The target is a DNA-binding protein from Acinetobacter, possibly a single domain of it: MSACLIKVSEFIKRVYGEHEATPPTRQTIVRQCRLGLIPAEQKGKLWYIKWNIYQKQTGDDLVDKVLGS

The starting binder is a 124-residue nanobody (VHH): QVQLQESGGGLEQAGDSLRLSCAASGLTFGISVTGWFRQAPGKEREFVAYISWSGSNTYYTNSVKGRFTISRDNAKNTVYLQMNSLKPEDTAVYYCARLDIIYTGDRRIRSLYWGQGTQVTVSS

Predicted starting complex, target first:
């Protein structure tokens, strides 16, 4: 139903796909999800990232960093 | 390291159109979000628009909605601001800014990059 949920592997692919930098491991991203640093939802043992929420939060973070102190 | 270069600014008449470009060099796209900000003489810097990495999430300040469009061209590593129906109040130095997020262990590191700015002047 929700087109907004993506797997951790898909998140890594979208974010780091063709980058020269070494991407983080799945374990690192899962840990970030557990810590609440990445908006995510746990379904059973698996974590799914709320992709649209993630993108909006990073946009709002940009605005706050540019306009804040 | 990312470096941003704005271009496309100039002097326009009210009602005209102008397209700004923000070309990035350095690391390829990732979780970056890029936005346009502007500052008129004697005024505080203000948000104009931002676009997410995928291009699917765009946001605009109210005064430019319906007139300005932010877009990206991944092949050129460039973000654009199409400014239509320009008004004298759009006169400002326009800056692009980019936020990159790096995940390491239990932390995330946020790196902010700016361009030098490009002047847009709209006469009545």
């Amino acid at each position: 139903m929700s087109a907004c949920l993506i797997k951790v592997s898909e998140f890594i692919k979208r974010v780091y796909g063709e980058h020269e930098a070494t991407p983080p491991t799945r374990q690192t991203i899962v840990r970030q999800c557990r810590l609440g640093l990445i908006p995510a939802e746990q379904k059973g043992k698996l974590w799914y990232i709320k992709w649209n929420i993630y993108q909006k939060q990073t946009g709002d973070d940009l605005v706050d960093k540019v306009l804040g102190s | 390291q990312v470096q941003l270069q704005e271009s496309g600014g100039g002097l326009e008449q009210a009602g005209d159109s102008l397209r700004l470009s923000c070309a990035a060099s350095g690391l390829t796209f990732g979780i970056s979000v890029t936005g346009w900000f502007r500052q008129a003489p004697g005024k505080e810097r203000e948000f104009v628009a931002y676009i997410s990495w995928s291009g699917s999430n765009t946001y605009y300040t109210n005064s430019v909605k319906g007139r300005f469009t932010i877009s990206r061209d991944n092949a050129k590593n460039t973000v654009y601001l199409q400014m239509n129906s320009l008004k004298p109040e759009d006169t400002a130095v326009y800056y692009c800014a980019r936020l990159d997020i790096i995940y390491t262990g239990d932390r995330r590191i946020r790196s902010l990059y700016w361009g030098q700015g490009t002047q847009v002047t709209v006469s009545s």

The site is mostly helical. The target's stretch from W51 to L67 offers a hydrophobic surface around L62, V63 and V66, bordered by polar Q55, D60, D61 and K65. Target V15, H19, Q32 and L37 extend the site. The nanobody covers it with its three CDR loops and framework residues such as F37, F47 and W114. Numbering is sequential along each chain, with no antibody scheme.

All structures and outcomes here are computed, and none has been tested by experiment. Each step mutates the reference, the best design so far, and is compared with it.

Step 1, G to L at position 105 in CDR3, leaves predicted affinity about the same. The glycine backbone hydrogen-bonds to target Q32. Leucine instead lies against target T28 and R31 and bonds to R31 through its backbone, while binder D106 loses its salt bridge to that arginine. Gains and losses seem to cancel, and glycine stays.

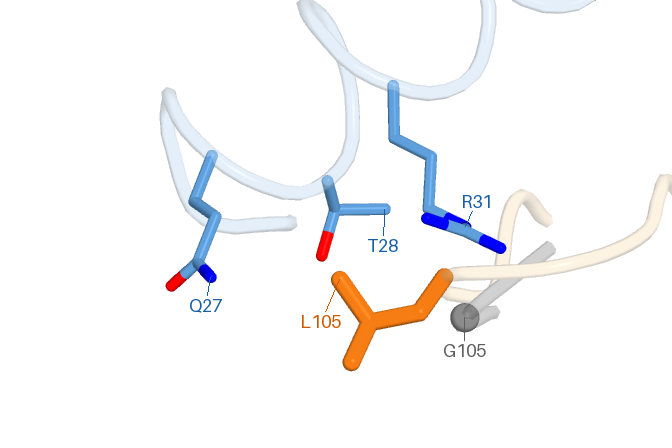
G to L at position 105 near target T28 and R31, with the old side chain gray, the new one orange and target residues blue. Dashes in these pictures mark polar contacts in a single prediction; the description keeps to bonds found in a majority of the models.

Step 2 combines Y to L at position 50 in CDR2 with G to S at position 105, and is computed to be roughly neutral. Leucine retains the tyrosine's contact with target G59 but no longer reaches V63. Serine shifts the backbone hydrogen bond from target Q32 to R31, as leucine does there. Neither mutation is kept.

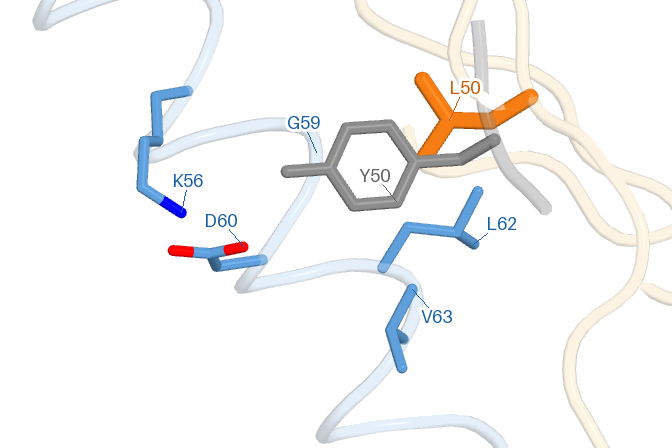
Y to L at position 50, beside target G59, D60 and V63.

In step 3, I to Y at position 31 in CDR1 gives a better predicted binder. Isoleucine touches target V15 and Y54, and tyrosine adds W51 and T58. The broad ring probably fills this partly aromatic patch more completely, even though binder W53 gives up its own contact with W51. This design becomes the reference.

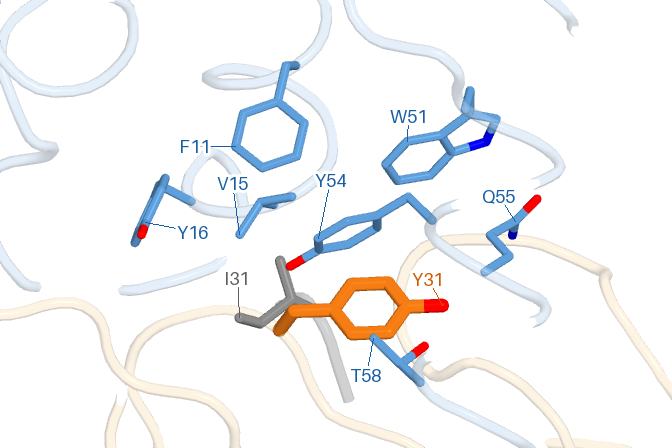
I to Y at position 31, among target V15, W51, Y54 and T58.

Step 4 makes N to S at position 57, Y to R at position 103 and R to Y at position 110, and predicted affinity decreases. Serine still meets target Q55. Arginine at 103 hydrogen-bonds to target Q32 but loses the tyrosine's contacts with L37 and I38 and its bond to Y54. Tyrosine at 110 replaces a salt bridge to target D61 with a hydrogen bond. Either exchange could be costly, and all three mutations are dropped.

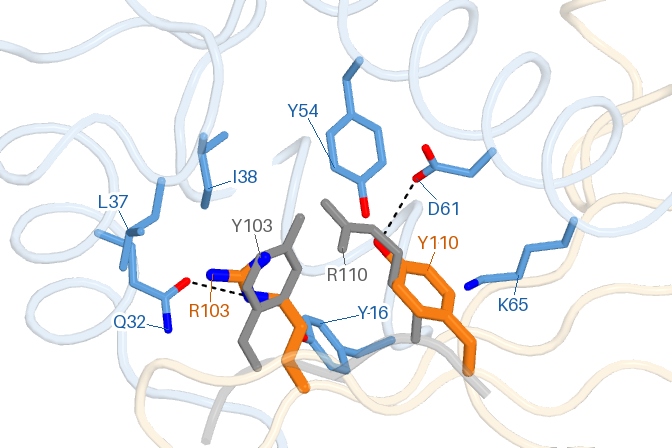
Y to R at position 103 and R to Y at position 110, with target Q32, I38, Y54 and D61.

Y to F at position 103, alone in step 5, is computed to be unfavorable. The ring still rests against target Q32 and I38, but the hydrogen bond to Y54 and the contact with L37 are gone. Since only the hydroxyl is removed, that group likely helps anchor CDR3. Tyrosine stays.

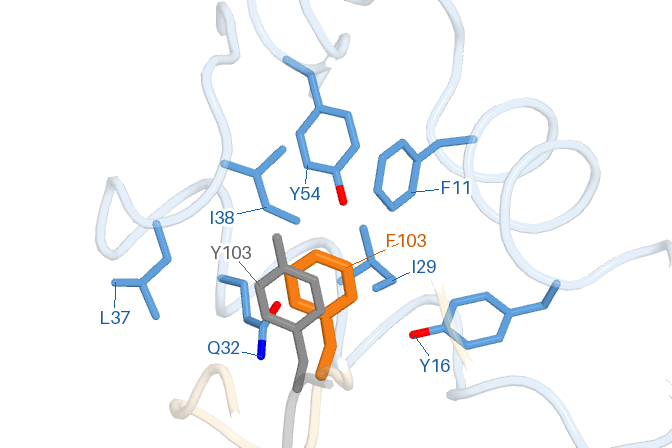
Y to F at position 103, near target Q32, L37, I38 and Y54.

Step 6 pairs Y to I at position 31 with Y to F at position 103 and yields a poorer predicted binder. Isoleucine gives up target W51 and T58, and phenylalanine again cannot hydrogen-bond to Y54. Both losses agree with the single mutations, and a new bond from binder S54 to target Q55 evidently does not repay them.

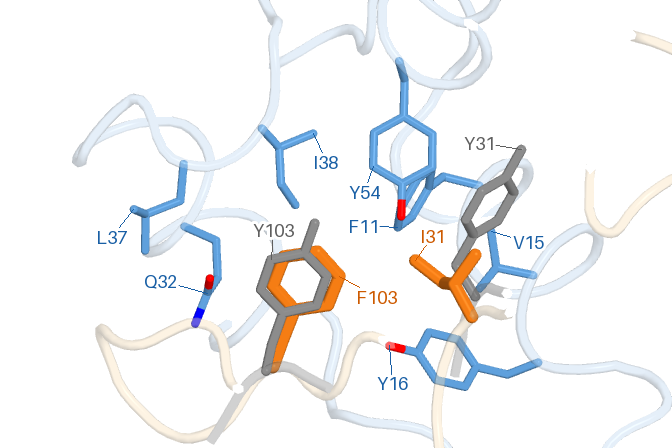
Y to I at position 31 and Y to F at position 103, with target V15, I38 and Y54.

Predicted affinity increases in step 7, with N to F at position 57 in CDR2 and R to P at position 110 in CDR3. Asparagine meets only target Q55, whereas phenylalanine also covers M1 and K56, whose long side chains offer nonpolar surface to a ring. Nearby, binder Y50 gains a hydrogen bond to target D60, and binder Y59 settles against K56. Proline loses the salt bridge to target D61 but still touches K65. This step cannot divide the credit, and both mutations enter the reference.

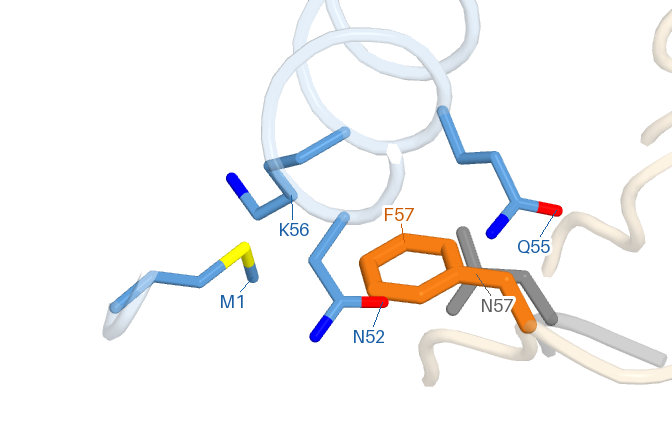
N to F at position 57, beside target M1, Q55 and K56.

Step 8 brings V to I at position 33, T to S at position 34 and S to T at position 56, a set computed to be unfavorable. Isoleucine meets the same target T58, G59 and L62 as valine, and the other two positions stay marginal. Binder T28 loses its backbone bond to target H19, and binder Y31 leaves W51. CDR1 may be nudged out of place, but the cause is unclear, and the set is discarded.

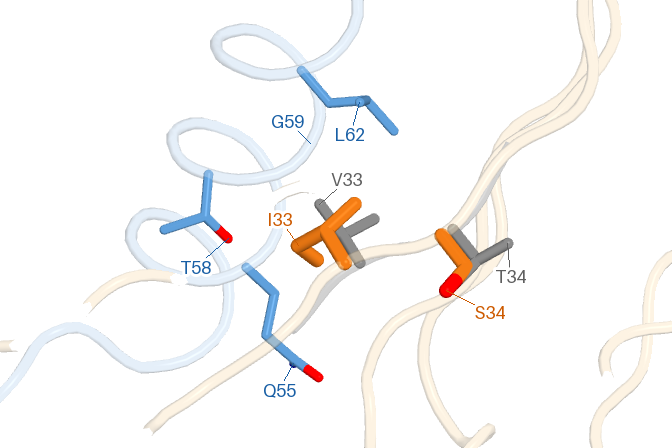
V to I at position 33 and T to S at position 34, near target T58, G59 and L62.

With F to R at position 29 in CDR1, step 9 produces a poorer predicted binder. Phenylalanine lies against target Y16, H19 and A21, while arginine only grazes E20. The bond from binder T28 to target H19 also disappears. In this setting, a flexible charged chain seems a weak substitute for the ring, and the reference is unchanged.

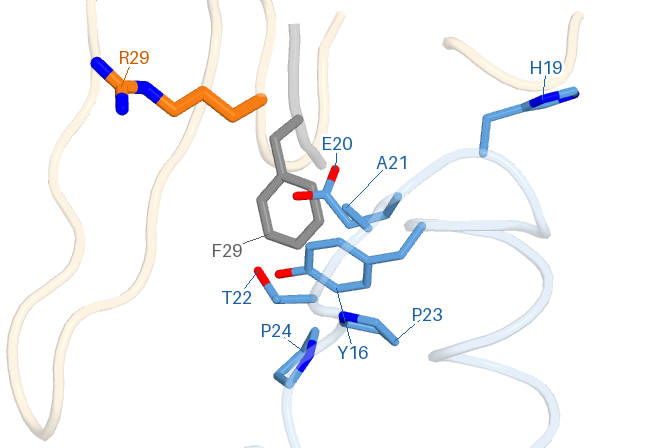
F to R at position 29, near target Y16, H19, E20 and A21.

D to T at position 106 in CDR3, step 10, makes little difference to predicted affinity. Aspartate sits at the fringe of target R31, L35 and L37. Threonine comes closer to R31 and L35, but binder F29 loses target H19. The position appears tolerant, and the mutation is not adopted here.

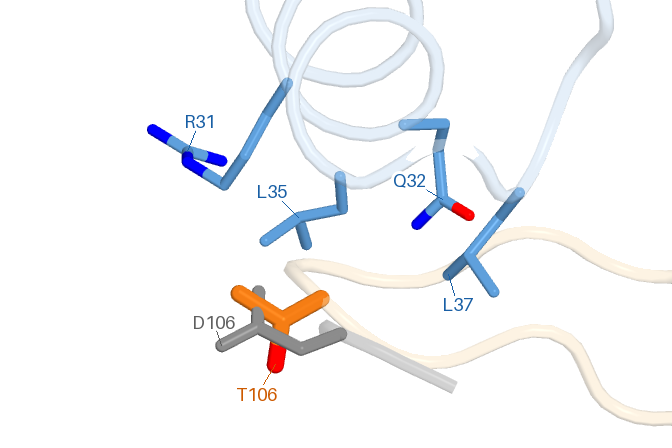
D to T at position 106, with target R31, L35 and L37.

Step 11 is F to N at position 57, and predicted affinity decreases sharply. Asparagine keeps only target Q55, losing M1 and K56. The bond from binder Y50 to target D60 and the contact of binder Y59 with K56 go too. Because P110 is still present, this isolates the phenylalanine and suggests that it drives the gain in step 7, partly by seating its neighbors. F57 stays.

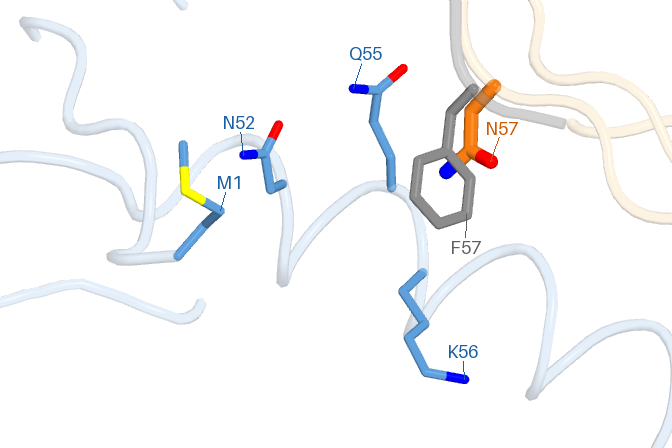
F to N at position 57, beside target M1, Q55 and K56.

Together, F to R at position 29 and S to T at position 56 are computed to be unfavorable in step 12. Arginine again forfeits target Y16, H19 and A21, and threonine, like serine, only brushes Q55. The result resembles that of the arginine alone, with no sign of compensation, so neither is kept.

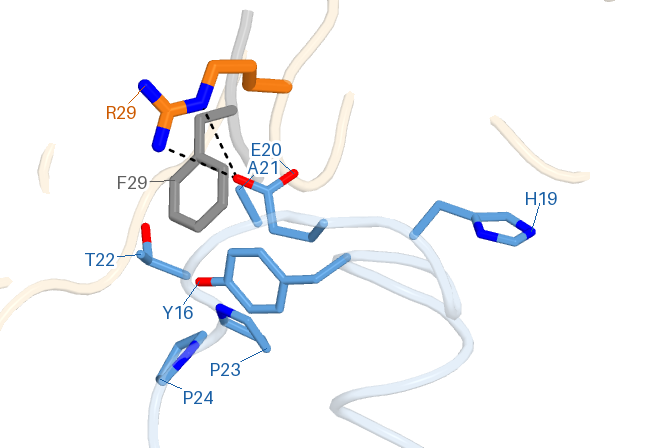
F to R at position 29, with target Y16, H19, A21 and P24.

Y to T at position 50, in step 13, makes a much poorer predicted binder and is rejected. Tyrosine lies over target G59 and V63 and hydrogen-bonds to D60, while threonine hardly reaches the helix. Glycine has no side chain, so the binder probably has to supply the bulk here. That would fit the tolerance of the longer leucine in step 2, although that reference also has no D60 bond to lose.

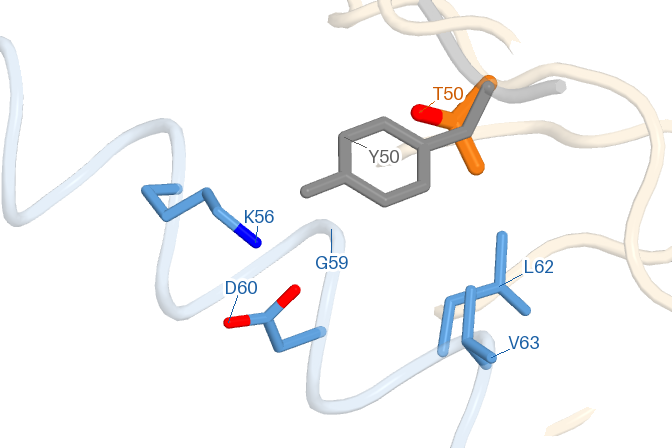
Y to T at position 50, facing target G59, D60 and V63.

Step 14 introduces G to R at position 35 in CDR1 and L to V at position 99 in CDR3, and is computed to be strongly unfavorable. In the reference, the glycine lies just at the edge of contact with target L62, and the leucine meets D61, L62 and K65. The variant cannot be placed reliably on the target, so its contacts are unknown. Crowding by arginine or a gap left by valine could be responsible, and both are dropped.

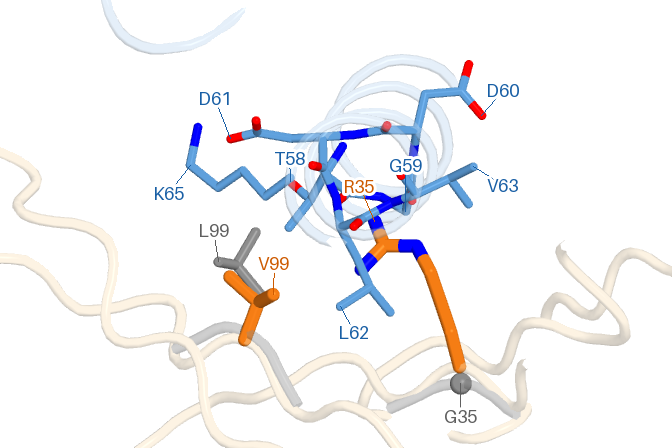
G to R at position 35 and L to V at position 99, laid onto the reference pose near target D61, L62 and K65.

Predicted affinity decreases in step 15, on changing L to V at position 112 in CDR3. Leucine spans target K65 and V66, but valine reaches only K65, and several CDR1 contacts also lapse. The longer side chain seems needed to cover this end of the hydrophobic surface, and it is retained.

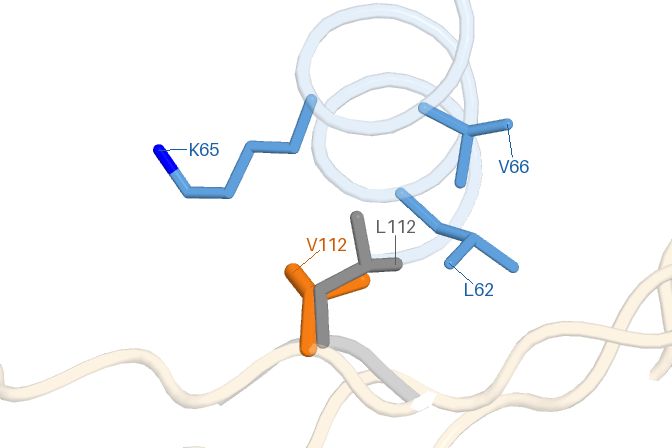
L to V at position 112, near target L62, K65 and V66.

Step 16 combines Y to I at position 31, F to N at position 57 and P to E at position 110, giving a far poorer predicted binder. Isoleucine loses target W51, Q55 and T58, and asparagine loses M1 and K56. Glutamate forms a salt bridge with target K65 but also approaches the like-charged D61. The two missing rings could explain the result, leaving the glutamate's effect unknown. None is carried forward.

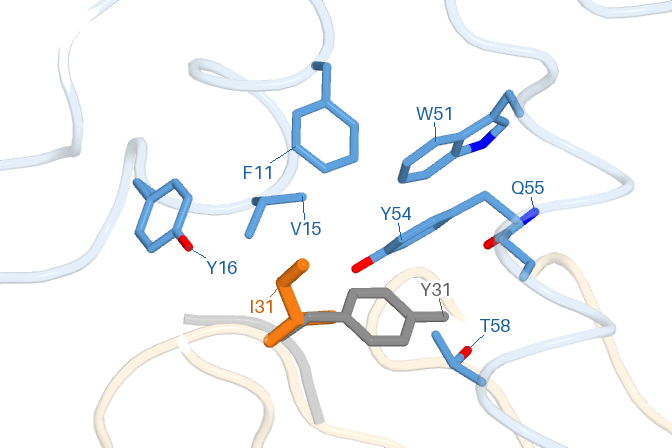
Y to I at position 31, among target V15, W51, Y54 and T58.

S to Y at position 52 in CDR2, step 17, is computed to be unfavorable. Serine hydrogen-bonds to target Q55. Tyrosine trades that bond for contact with W51, Y54, Q55 and T58, a patch that binder Y31 already occupies. Y31 loses W51, and binder F29 loses target Y16 and H19, suggesting that the new ring competes with CDR1 for room. Serine stays.

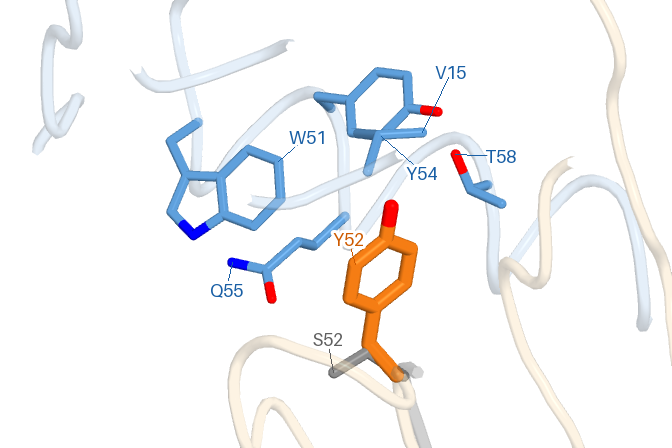
S to Y at position 52, with target W51, Y54, Q55 and T58.

In step 18, G to L at position 35 causes a large decrease in predicted affinity and is rejected. As with arginine there, no dependable binding arrangement emerges. Since leucine is uncharged and is the only mutation, size is the likelier problem: glycine may leave the space that target L62 needs.

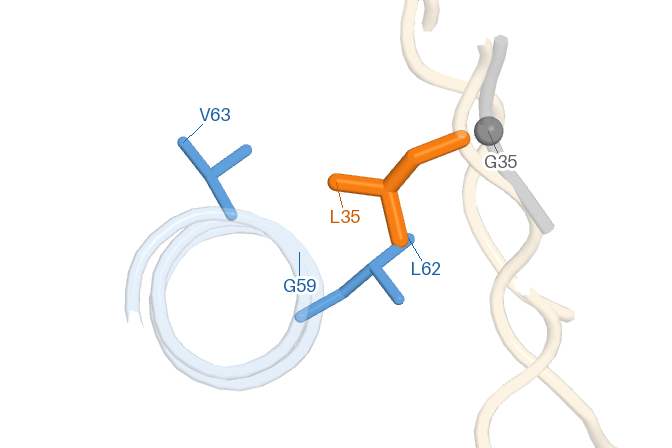
G to L at position 35, laid onto the reference pose beside target G59, L62 and V63.

Step 19 makes F to R at position 29, D to T at position 106 and R to P at position 108, and the result is a better predicted binder. Arginine at 29 has no stable target contact, and threonine remains peripheral. Proline gives up a salt bridge to target D61 and nestles against Q32 and L37, while binder Y31 gains a hydrogen bond to target T58. Given the earlier outcomes at 29 and 106, proline is a plausible source of the gain, perhaps by stiffening CDR3, but it is never tested alone. All three are kept.

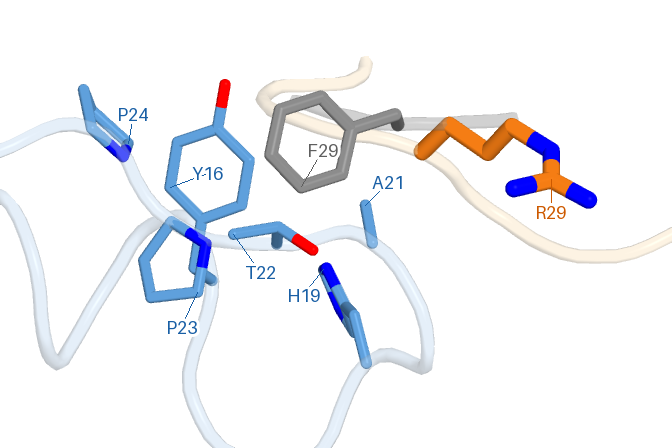
F to R at position 29, near target Y16, H19 and A21.

The design from step 19 is the best overall, a far better predicted binder than the start, with a confidently modelled interface. It carries R29, Y31, F57, T106, P108 and P110: QVQLQESGGGLEQAGDSLRLSCAASGLTRGYSVTGWFRQAPGKEREFVAYISWSGSFTYYTNSVKGRFTISRDNAKNTVYLQMNSLKPEDTAVYYCARLDIIYTGTRPIPSLYWGQGTQVTVSS

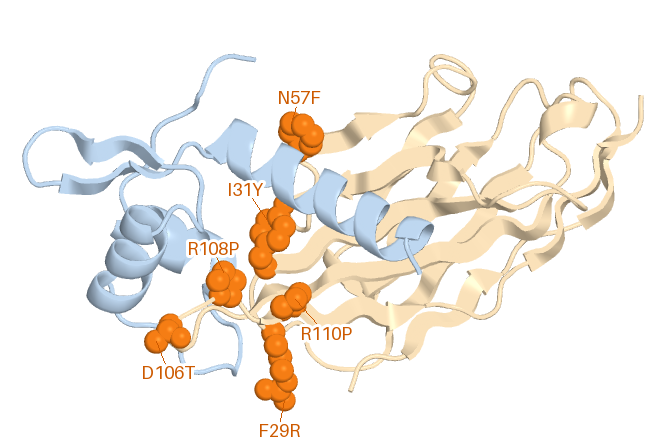
The final complex, with the target pale blue, the binder pale orange and side chains that differ from the start as orange spheres.

Against this target, the predictions favor aromatic side chains at binder positions 31, 50, 57 and 103. Y31 covers target V15, W51, Y54 and T58, and F57 covers M1, Q55 and K56. Y50 and Y103 combine a ring with a hydroxyl, bonding to target D60 and Y54 respectively. Binder F37, F47, L99, L112 and W114 form a hydrophobic cover along the target helix from L62 to L67, though among these only L112 is tested alone.

The predictions also favor glycine at binder position 35 and a small polar residue at 52. Positions 105 and 106 tolerate the replacements tried, and the best design does without the salt bridges from 108 and 110 to target D61. The changes to avoid are bulk at 35 or 52, short side chains at 50, 57 or 112, and loss of the hydroxyl at 103. Arginine at 29 is computed to be unfavorable alone, so it belongs only alongside T106 and P108.